Biochemist: A histidine sits on a strand of our target, an actinomycete phospholipid N-methyltransferase. How does the 65-residue minibinder meet it?

The target is: MTSQQDPRGSSAASRIGRDAQNVASKLDEYRTFLQTAVRNPKMVGAATPTSAAVAATVAQVVPTTGAPVVVELGPGTGSLSDGIRRRLPKGARHIGIELGKGMVEHLQAHKPWMEIVHGDAGDLLALLDKHGIERVDAVISSIPWSLLPGGAQDHILRQAAEALAPQGAFTALTYLSADQTPRGRRFRTRLTQTFDEVLTHTTWRNLPPILHYICRRPLR

The starting binder is: MKNKKRVVEYNGKKFFVIDFPDGVKEITPLPDVPIAELLKKNGISEVEKVELDPDDSFLLSILKL

Predicted structure:
């Protein structure tokens, strides 16, 4: 039987976004963190391949009919990408947005069905527009949400929500322990402010355990 | 406020659902074993049956509960 901690609302002392200097500073922190993650994946907990159980759970959001467009934010080595492929119908598009140039080259060589974009998840809408994509049917994300500053979380989430088709799903993975941190709790709160439906599922057959967020129906 | 606990059945499979006060729902698949003790321990009086929604994936259809 699984026990869950109740989420807490944001504190009243939370900084209210005020001017362009605050936004620019938070985006700079985000970009610095991503550069660190690219150069030192073990430092930010990105070194271990994802288990088959995690990949199977993620794949559930992938549409299996029509010609869906699926975006994967930060595919890394592509550990989830194979599970996504197995669900994709013919005519689907599987787009990976990856910041790490070495990972881009790896994915292009080993995941040839994917369209790999060397880019920043914070530029999601601009990158999709460049590739002729107006709406996506799923956004699958394994970037380290709980380690991102709150401004970066909001910036990426707003774009993912805007990109999703009405029936589309956003999914995010986090370590169960990281979800218990203040940044993890803020991410949970931002999800409930961004989507009408927020579901979680915990995969215990991973070391460490993974909490999946599955979200639908962006609040406009 | 307390979490609300439910068991739902979808397409012959059972799931344990926790509704959190913030609106998030945790969903856990249950094994095919007797669940009477689970129901009793969690104050659950009945298993809720959910109809298939043709536009939803398996996990996404649970969110309508």
């Amino acid at each position: 039987m699984t026990s869950q901690q109740d989420p807490r609302g944001s504190s009243a002392a939370s900084r209210i976004g005020r001017d362009a200097q605050n936004v620019a500073s938070k985006l700079d922190e985000y970009r610095t963190f991503l550069q660190t993650a690219v150069r030192n994946p073990k430092m930010v907990g990105a070194a271990t391949p994802t288990s088959a159980a995690v990949a199977a759970t993620v794949a559930q959001v992938v549409p299996t009919t029509g010609a869906p467009v699926v975006v994967e934010l930060g595919p890394g080595t592509g550990s989830l990408s194979d599970g996504i492929r197995r669900r994709l119908p013919k005519g689907a598009r599987h787009i990976g947005i990856e910041l790490g140039k070495g990972m881009v080259e790896h994915l292009q060589a080993h995941k040839p069905w994917m369209e790999i974009v060397h880019g920043d998840a914070g530029d999601l809408l601009a990158l999709l527009d460049k590739h002729g994509i107006e709406r996506v049917d799923a956004v699958i994300s394994s970037i380290p949400w709980s380690l991102l500053p709150g401004g970066a979380q909001d910036h990426i989430l707003r774009q993912a929500a805007e990109a999703l088709a009405p029936q589309g799903a956003f999914t995010a993975l986090t370590y169960l322990s990281a979800d218990q941190t203040p940044r993890g709790r803020r991410f949970r709160t931002r999800l409930t402010q961004t989507f009408d439906e927020v579901l979680t599922h915990t995969t215990w057959r991973n070391l460490p355990p993974i909490l999946h967020y599955i979200c639908r129906r962006p609040l406009r | 406020m307390k979490n609300k606990k439910r068991v739902v059945e979808y397409n012959g499979k059972k799931f344990f659902v926790i509704d959190f006060p913030d609106g998030v729902k945790e969903i856990t698949p249950l094994p095919d074993v007797p669940i009477a003790e689970l129901l009793k321990k969690n104050g659950i009086s009945e298993v809720e049956k959910v109809e298939l929604d043709p536009d939803d994936s398996f996990l996404l259809s649970i969110l309508k509960l």

Structural biologist: Binder strand 3 pairs with the target strand carrying that residue, His201. Nothing here is synthesized or tested; structures and binding effects alike are predictions.

Biochemist: What's the likely effect of changing binder lysine 13 to glutamine, glutamate 26 to aspartate and leucine 59 to serine?

Structural biologist: Lys13, on strand 2, has no steady contact. Glu26, on strand 3, hydrogen-bonds to target Thr200 and Thr202, and Leu59, on helix 2, grazes target Leu199. The prediction is a gain, making this candidate the working design. Asp26 keeps the Thr200 bond, Ser59 bonds to target Glu197 and Arg216, and a shifted pose seats binder Ile62 against target Gln60, Val61 and Ile214. Serine may suit its charged neighbours, but no substitution is isolated.

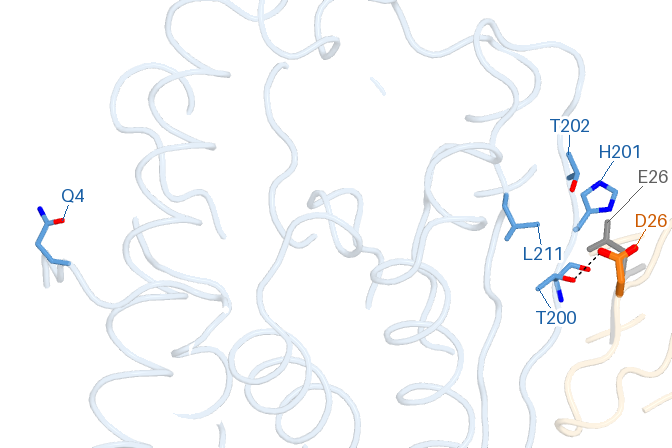
Glutamate 26 (gray) to aspartate (orange), with target residues including Thr200, His201 and Thr202 in blue. In every panel, a dashed line is a polar contact in that particular model; only those that persist from model to model count as bonds in the text.

Biochemist: Tighter or looser after aspartate 26 to serine, phenylalanine 58 to leucine and serine 59 to lysine?

Structural biologist: Asp26 and Ser59 make those hydrogen bonds, while Phe58, on helix 2, rests against target Val61, Ala169 and Arg216. Looser, as modelled. Ser26 loses its bond, and Leu58 retains only Arg216. Lys59 forms a salt bridge with target Glu197, apparently too little compensation.

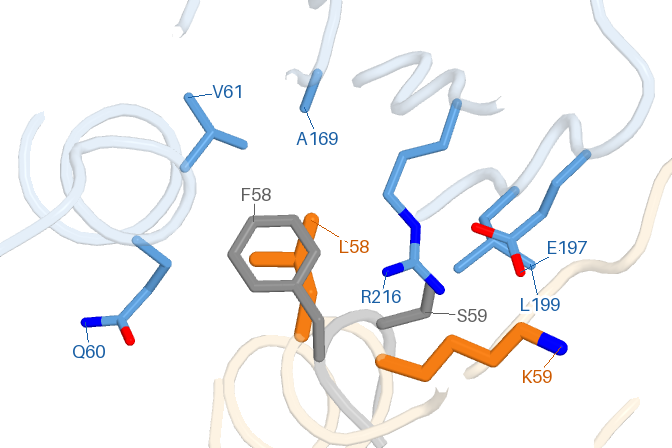
Phenylalanine 58 to leucine and serine 59 to lysine, with target Val61, Glu197 and Arg216.

Biochemist: How would you describe the impact of valine 24 to leucine?

Structural biologist: Val24, on strand 3, nestles against target Arg188 and Val198. The predicted impact is strongly negative. No reliable pose emerges; perhaps leucine is too long, or supports the strand less well than beta-branched valine.

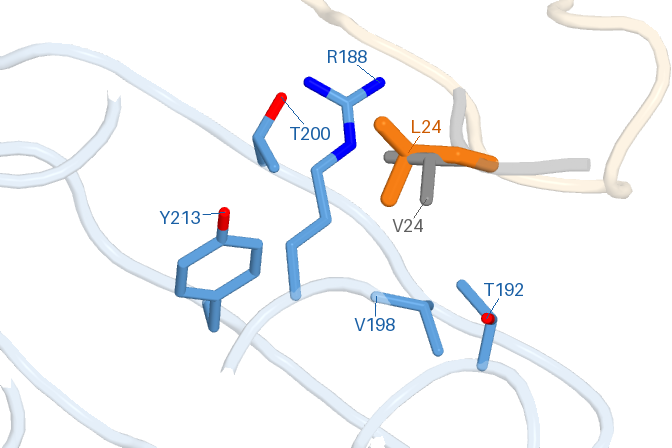
Valine 24 to leucine, with target Arg188, Thr192 and Val198.

Biochemist: Would aspartate 22 to tyrosine, lysine 25 to glutamate and isoleucine 27 to glutamine leave binding unaffected?

Structural biologist: Loop residue Asp22 forms a salt bridge with target Arg188. Lys25 and Ile27 provide the backbone pairing and touch target Leu199. No, predicted binding drops sharply. The binder cannot be placed with confidence, possibly because the salt bridge and strand packing are disturbed together.

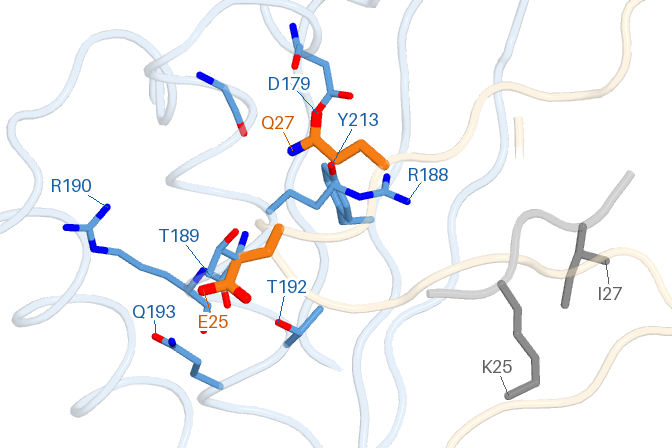
Isoleucine 27 to glutamine and lysine 25 to glutamate, overlaid on the earlier pose, with target Arg188, Thr192 and Tyr213.

Biochemist: What should we expect from phenylalanine 58 to valine?

Structural biologist: The ring lies against target Val61, Ala169 and Arg216. Expect no real change, so Phe58 stays. Valine touches only Arg216, suggesting the other contacts are dispensable.

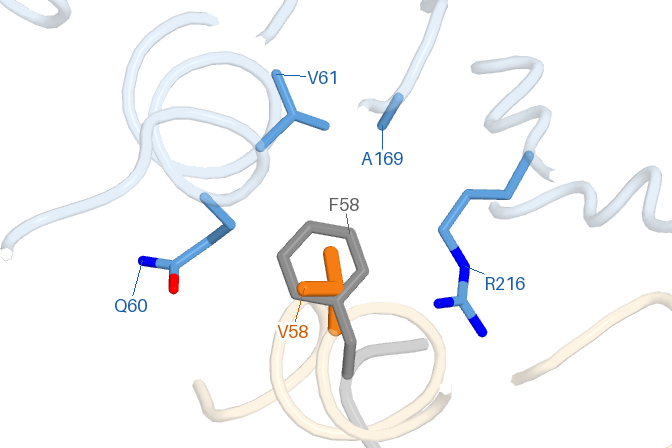
Phenylalanine 58 to valine, with target Val61, Ala169 and Arg216.

Biochemist: Tighter or looser with phenylalanine 20 to tyrosine, aspartate 26 to serine and leucine 65 to arginine?

Structural biologist: Phe20, on strand 2, brushes target Arg188, Asp26 bonds to target Thr200, and terminal Leu65 leans on target Gln60. Looser is the prediction. Tyr20 remains peripheral, Arg65 finds no steady partner, and the Thr200 bond disappears, as does binder Ser59's bond to target Arg216. Both candidates with Ser26 suffer, which implicates it without isolating it.

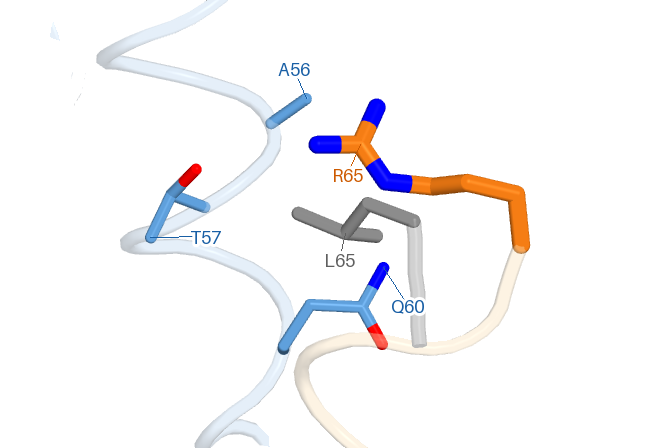
Leucine 65 to arginine, with target Ala56, Thr57 and Gln60.

Biochemist: How would you rate phenylalanine 58 to tyrosine?

Structural biologist: That adds a hydroxyl to the ring contacting target Val61, Ala169 and Arg216. The computed impact is negligible. Tyr58 merely grazes target Glu197, and binder Leu65 leaves target Gln60, so position 58 again looks tolerant.

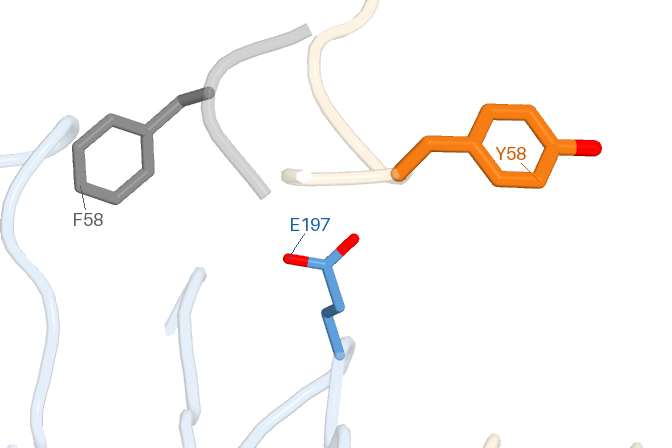
Phenylalanine 58 to tyrosine near target Glu197, with the old binder overlaid on the new pose.

Biochemist: Is binding unaffected by aspartate 22 to leucine, serine 59 to leucine and leucine 65 to threonine?

Structural biologist: Their target partners are Arg188 for Asp22, Glu197 and Arg216 for Ser59, and Gln60 for Leu65. No, modelled binding falls steeply. In a shifted pose, Leu22 meets target Thr192, Leu59 meets target Leu199, and Thr65 hardly engages. Greasy contacts seemingly cannot replace the polar ones.

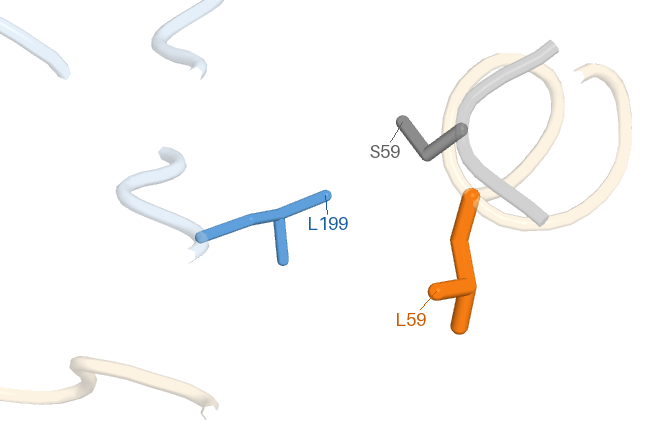
Serine 59 to leucine near target Leu199, with the old binder overlaid on the new pose.

Biochemist: What's the likely effect of leucine 65 to phenylalanine?

Structural biologist: Leu65 sits against target Gln60. No real change is predicted, so leucine stays. The ring reaches target Thr57 and His201 instead, probably an even trade.

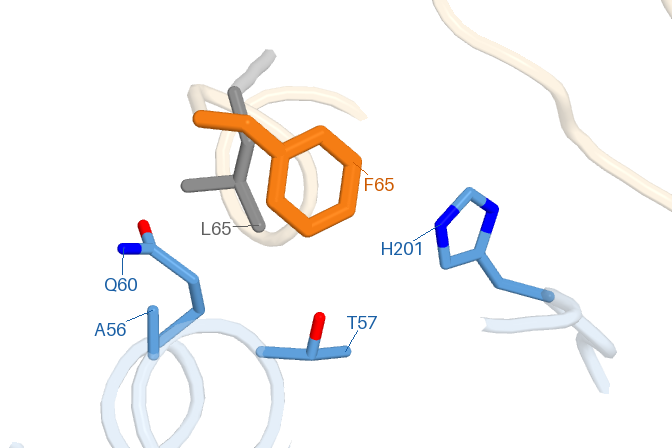
Leucine 65 to phenylalanine, with target Thr57, Gln60 and His201.

Biochemist: Tighter or looser after isoleucine 62 to leucine?

Structural biologist: Ile62, on helix 2, contacts target Gln60, Val61 and Ile214. Neither, by prediction, and Ile62 remains. Leucine only skims Gln60 and Ile214, and some neighbouring contacts vanish; why that costs so little is unclear.

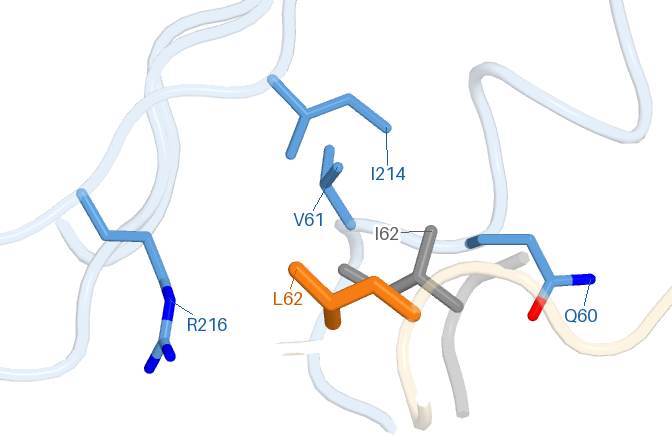
Isoleucine 62 to leucine, with target Gln60, Val61 and Ile214.

Biochemist: How would you describe the impact of leucine 63 to phenylalanine?

Structural biologist: Leu63, also on helix 2, touches target His201 and Ile214. The predicted impact is positive, and Phe63 joins the working design. It keeps both partners, and its broader ring may cover them better, although binder Asp56 loses its salt bridges to target Arg216 and Arg217.

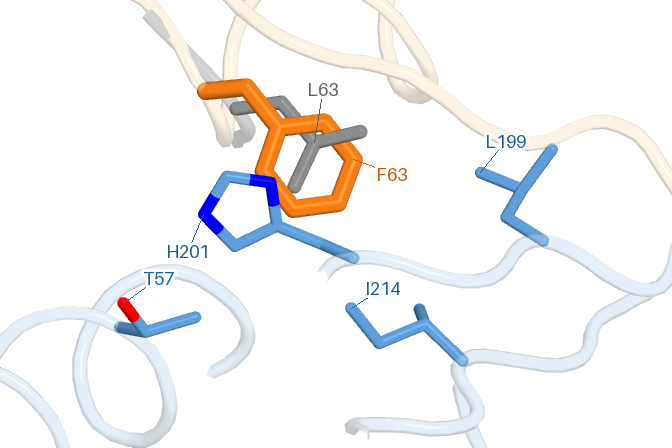
Leucine 63 to phenylalanine, with target Leu199, His201 and Ile214.

Biochemist: Would proline 34 to glutamine leave binding unaffected?

Structural biologist: Pro34 lies in a loop without lasting target contact. No, computed binding drops. Gln34 finds no partner either, while packing along helix 2 rearranges. Proline's rigidity may help indirectly.

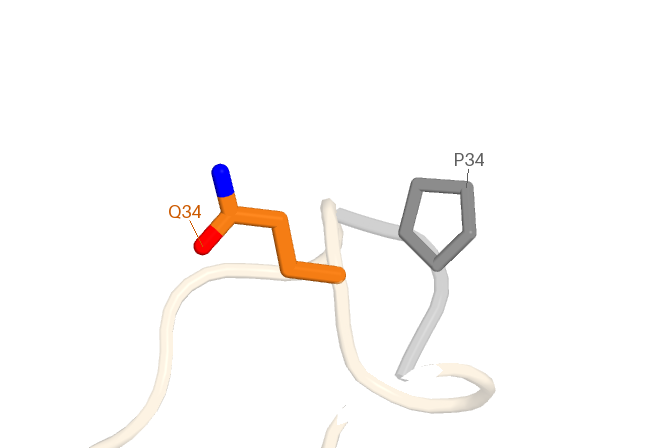
Proline 34 to glutamine, with the old binder overlaid on the new pose and no target residue nearby.

Biochemist: What's the likely effect of lysine 25 to tyrosine, aspartate 55 to tyrosine and isoleucine 62 to histidine?

Structural biologist: Lys25's backbone pairs with target Val198 and Thr200. On helix 2, Asp55 forms a salt bridge and backbone bond with target Arg216, and Ile62 touches target Gln60 and Ile214. A loss is expected. The pose shifts, and Tyr25 keeps the pairing and adds a bond to target Glu197. However, Tyr55 scarcely reaches Arg216 and His62 leaves Ile214, which plausibly outweighs that addition.

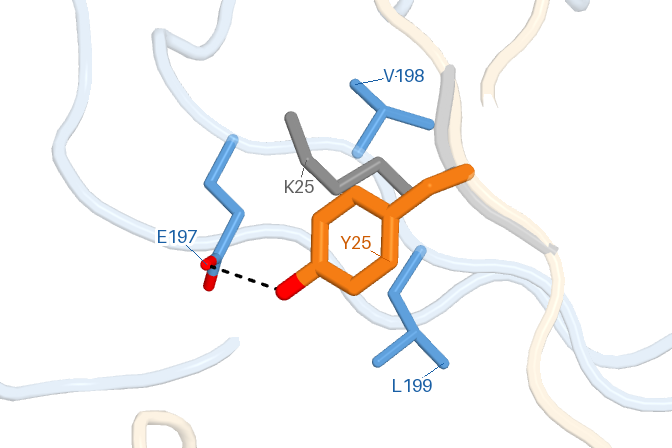
Lysine 25 to tyrosine, with target Glu197, Val198 and Leu199.

Biochemist: Tighter or looser after phenylalanine 63 to threonine?

Structural biologist: Phe63 covers target His201 and Ile214. Far looser, as modelled. Thr63 makes no stable contact and the binder shifts. Threonine is probably too small and polar for a patch that leucine reaches and phenylalanine suits better.

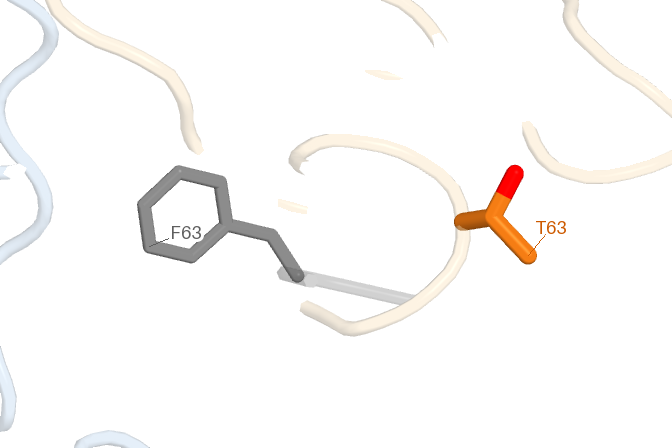
Phenylalanine 63 to threonine, with the old binder overlaid on the new pose and no target residue nearby.

Biochemist: How would you rate binder serine 57 to alanine?

Structural biologist: Ser57, on helix 2, has no steady target partner. The predicted impact is positive, so the working design takes Ala57. Contacts don't explain this: alanine gains none, and binder Ile27 loses its packing against target Leu199. Alanine's preference for helices may be responsible.

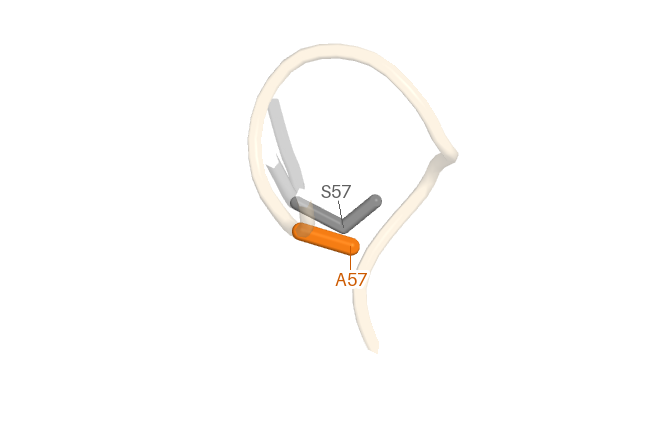
Serine 57 to alanine, with no target residue close enough to show.

Biochemist: Which candidate is best overall?

Structural biologist: That one, carrying Gln13, Asp26, Ala57, Ser59 and Phe63. It is predicted to bind far better than the start, with a confidently modelled interface.

Its sequence is: MKNKKRVVEYNGQKFFVIDFPDGVKDITPLPDVPIAELLKKNGISEVEKVELDPDDAFSLSIFKL

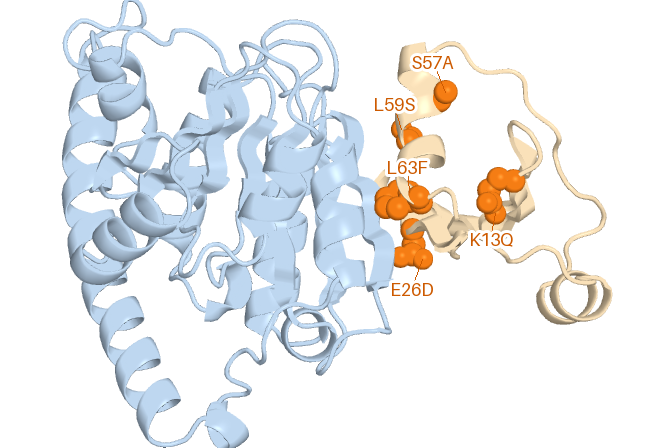
The final complex, with the target pale blue, the binder pale orange and substituted side chains as orange spheres.

Biochemist: What does this target want from a binder?

Structural biologist: The predictions favor backbone pairing from binder positions 25 and 27 to target Val198 and Thr200, a compact valine at 24, and an aromatic ring at 63 over target His201 and Ile214. Away from the contacts, they favor binder Pro34 and Ala57.

On evidence from combined substitutions only, they also favor short polar side chains: binder Asp22, Asp26, Asp55 and Ser59 facing target Arg188, Thr200, Arg216 and Glu197, respectively. Binder positions 58, 62 and 65 tolerate the hydrophobic or aromatic alternatives tried singly. The predictions argue against leucine at 24, threonine at 63, glutamine at 34, and trading the salt bridges at 22 and 55 for uncharged bulk.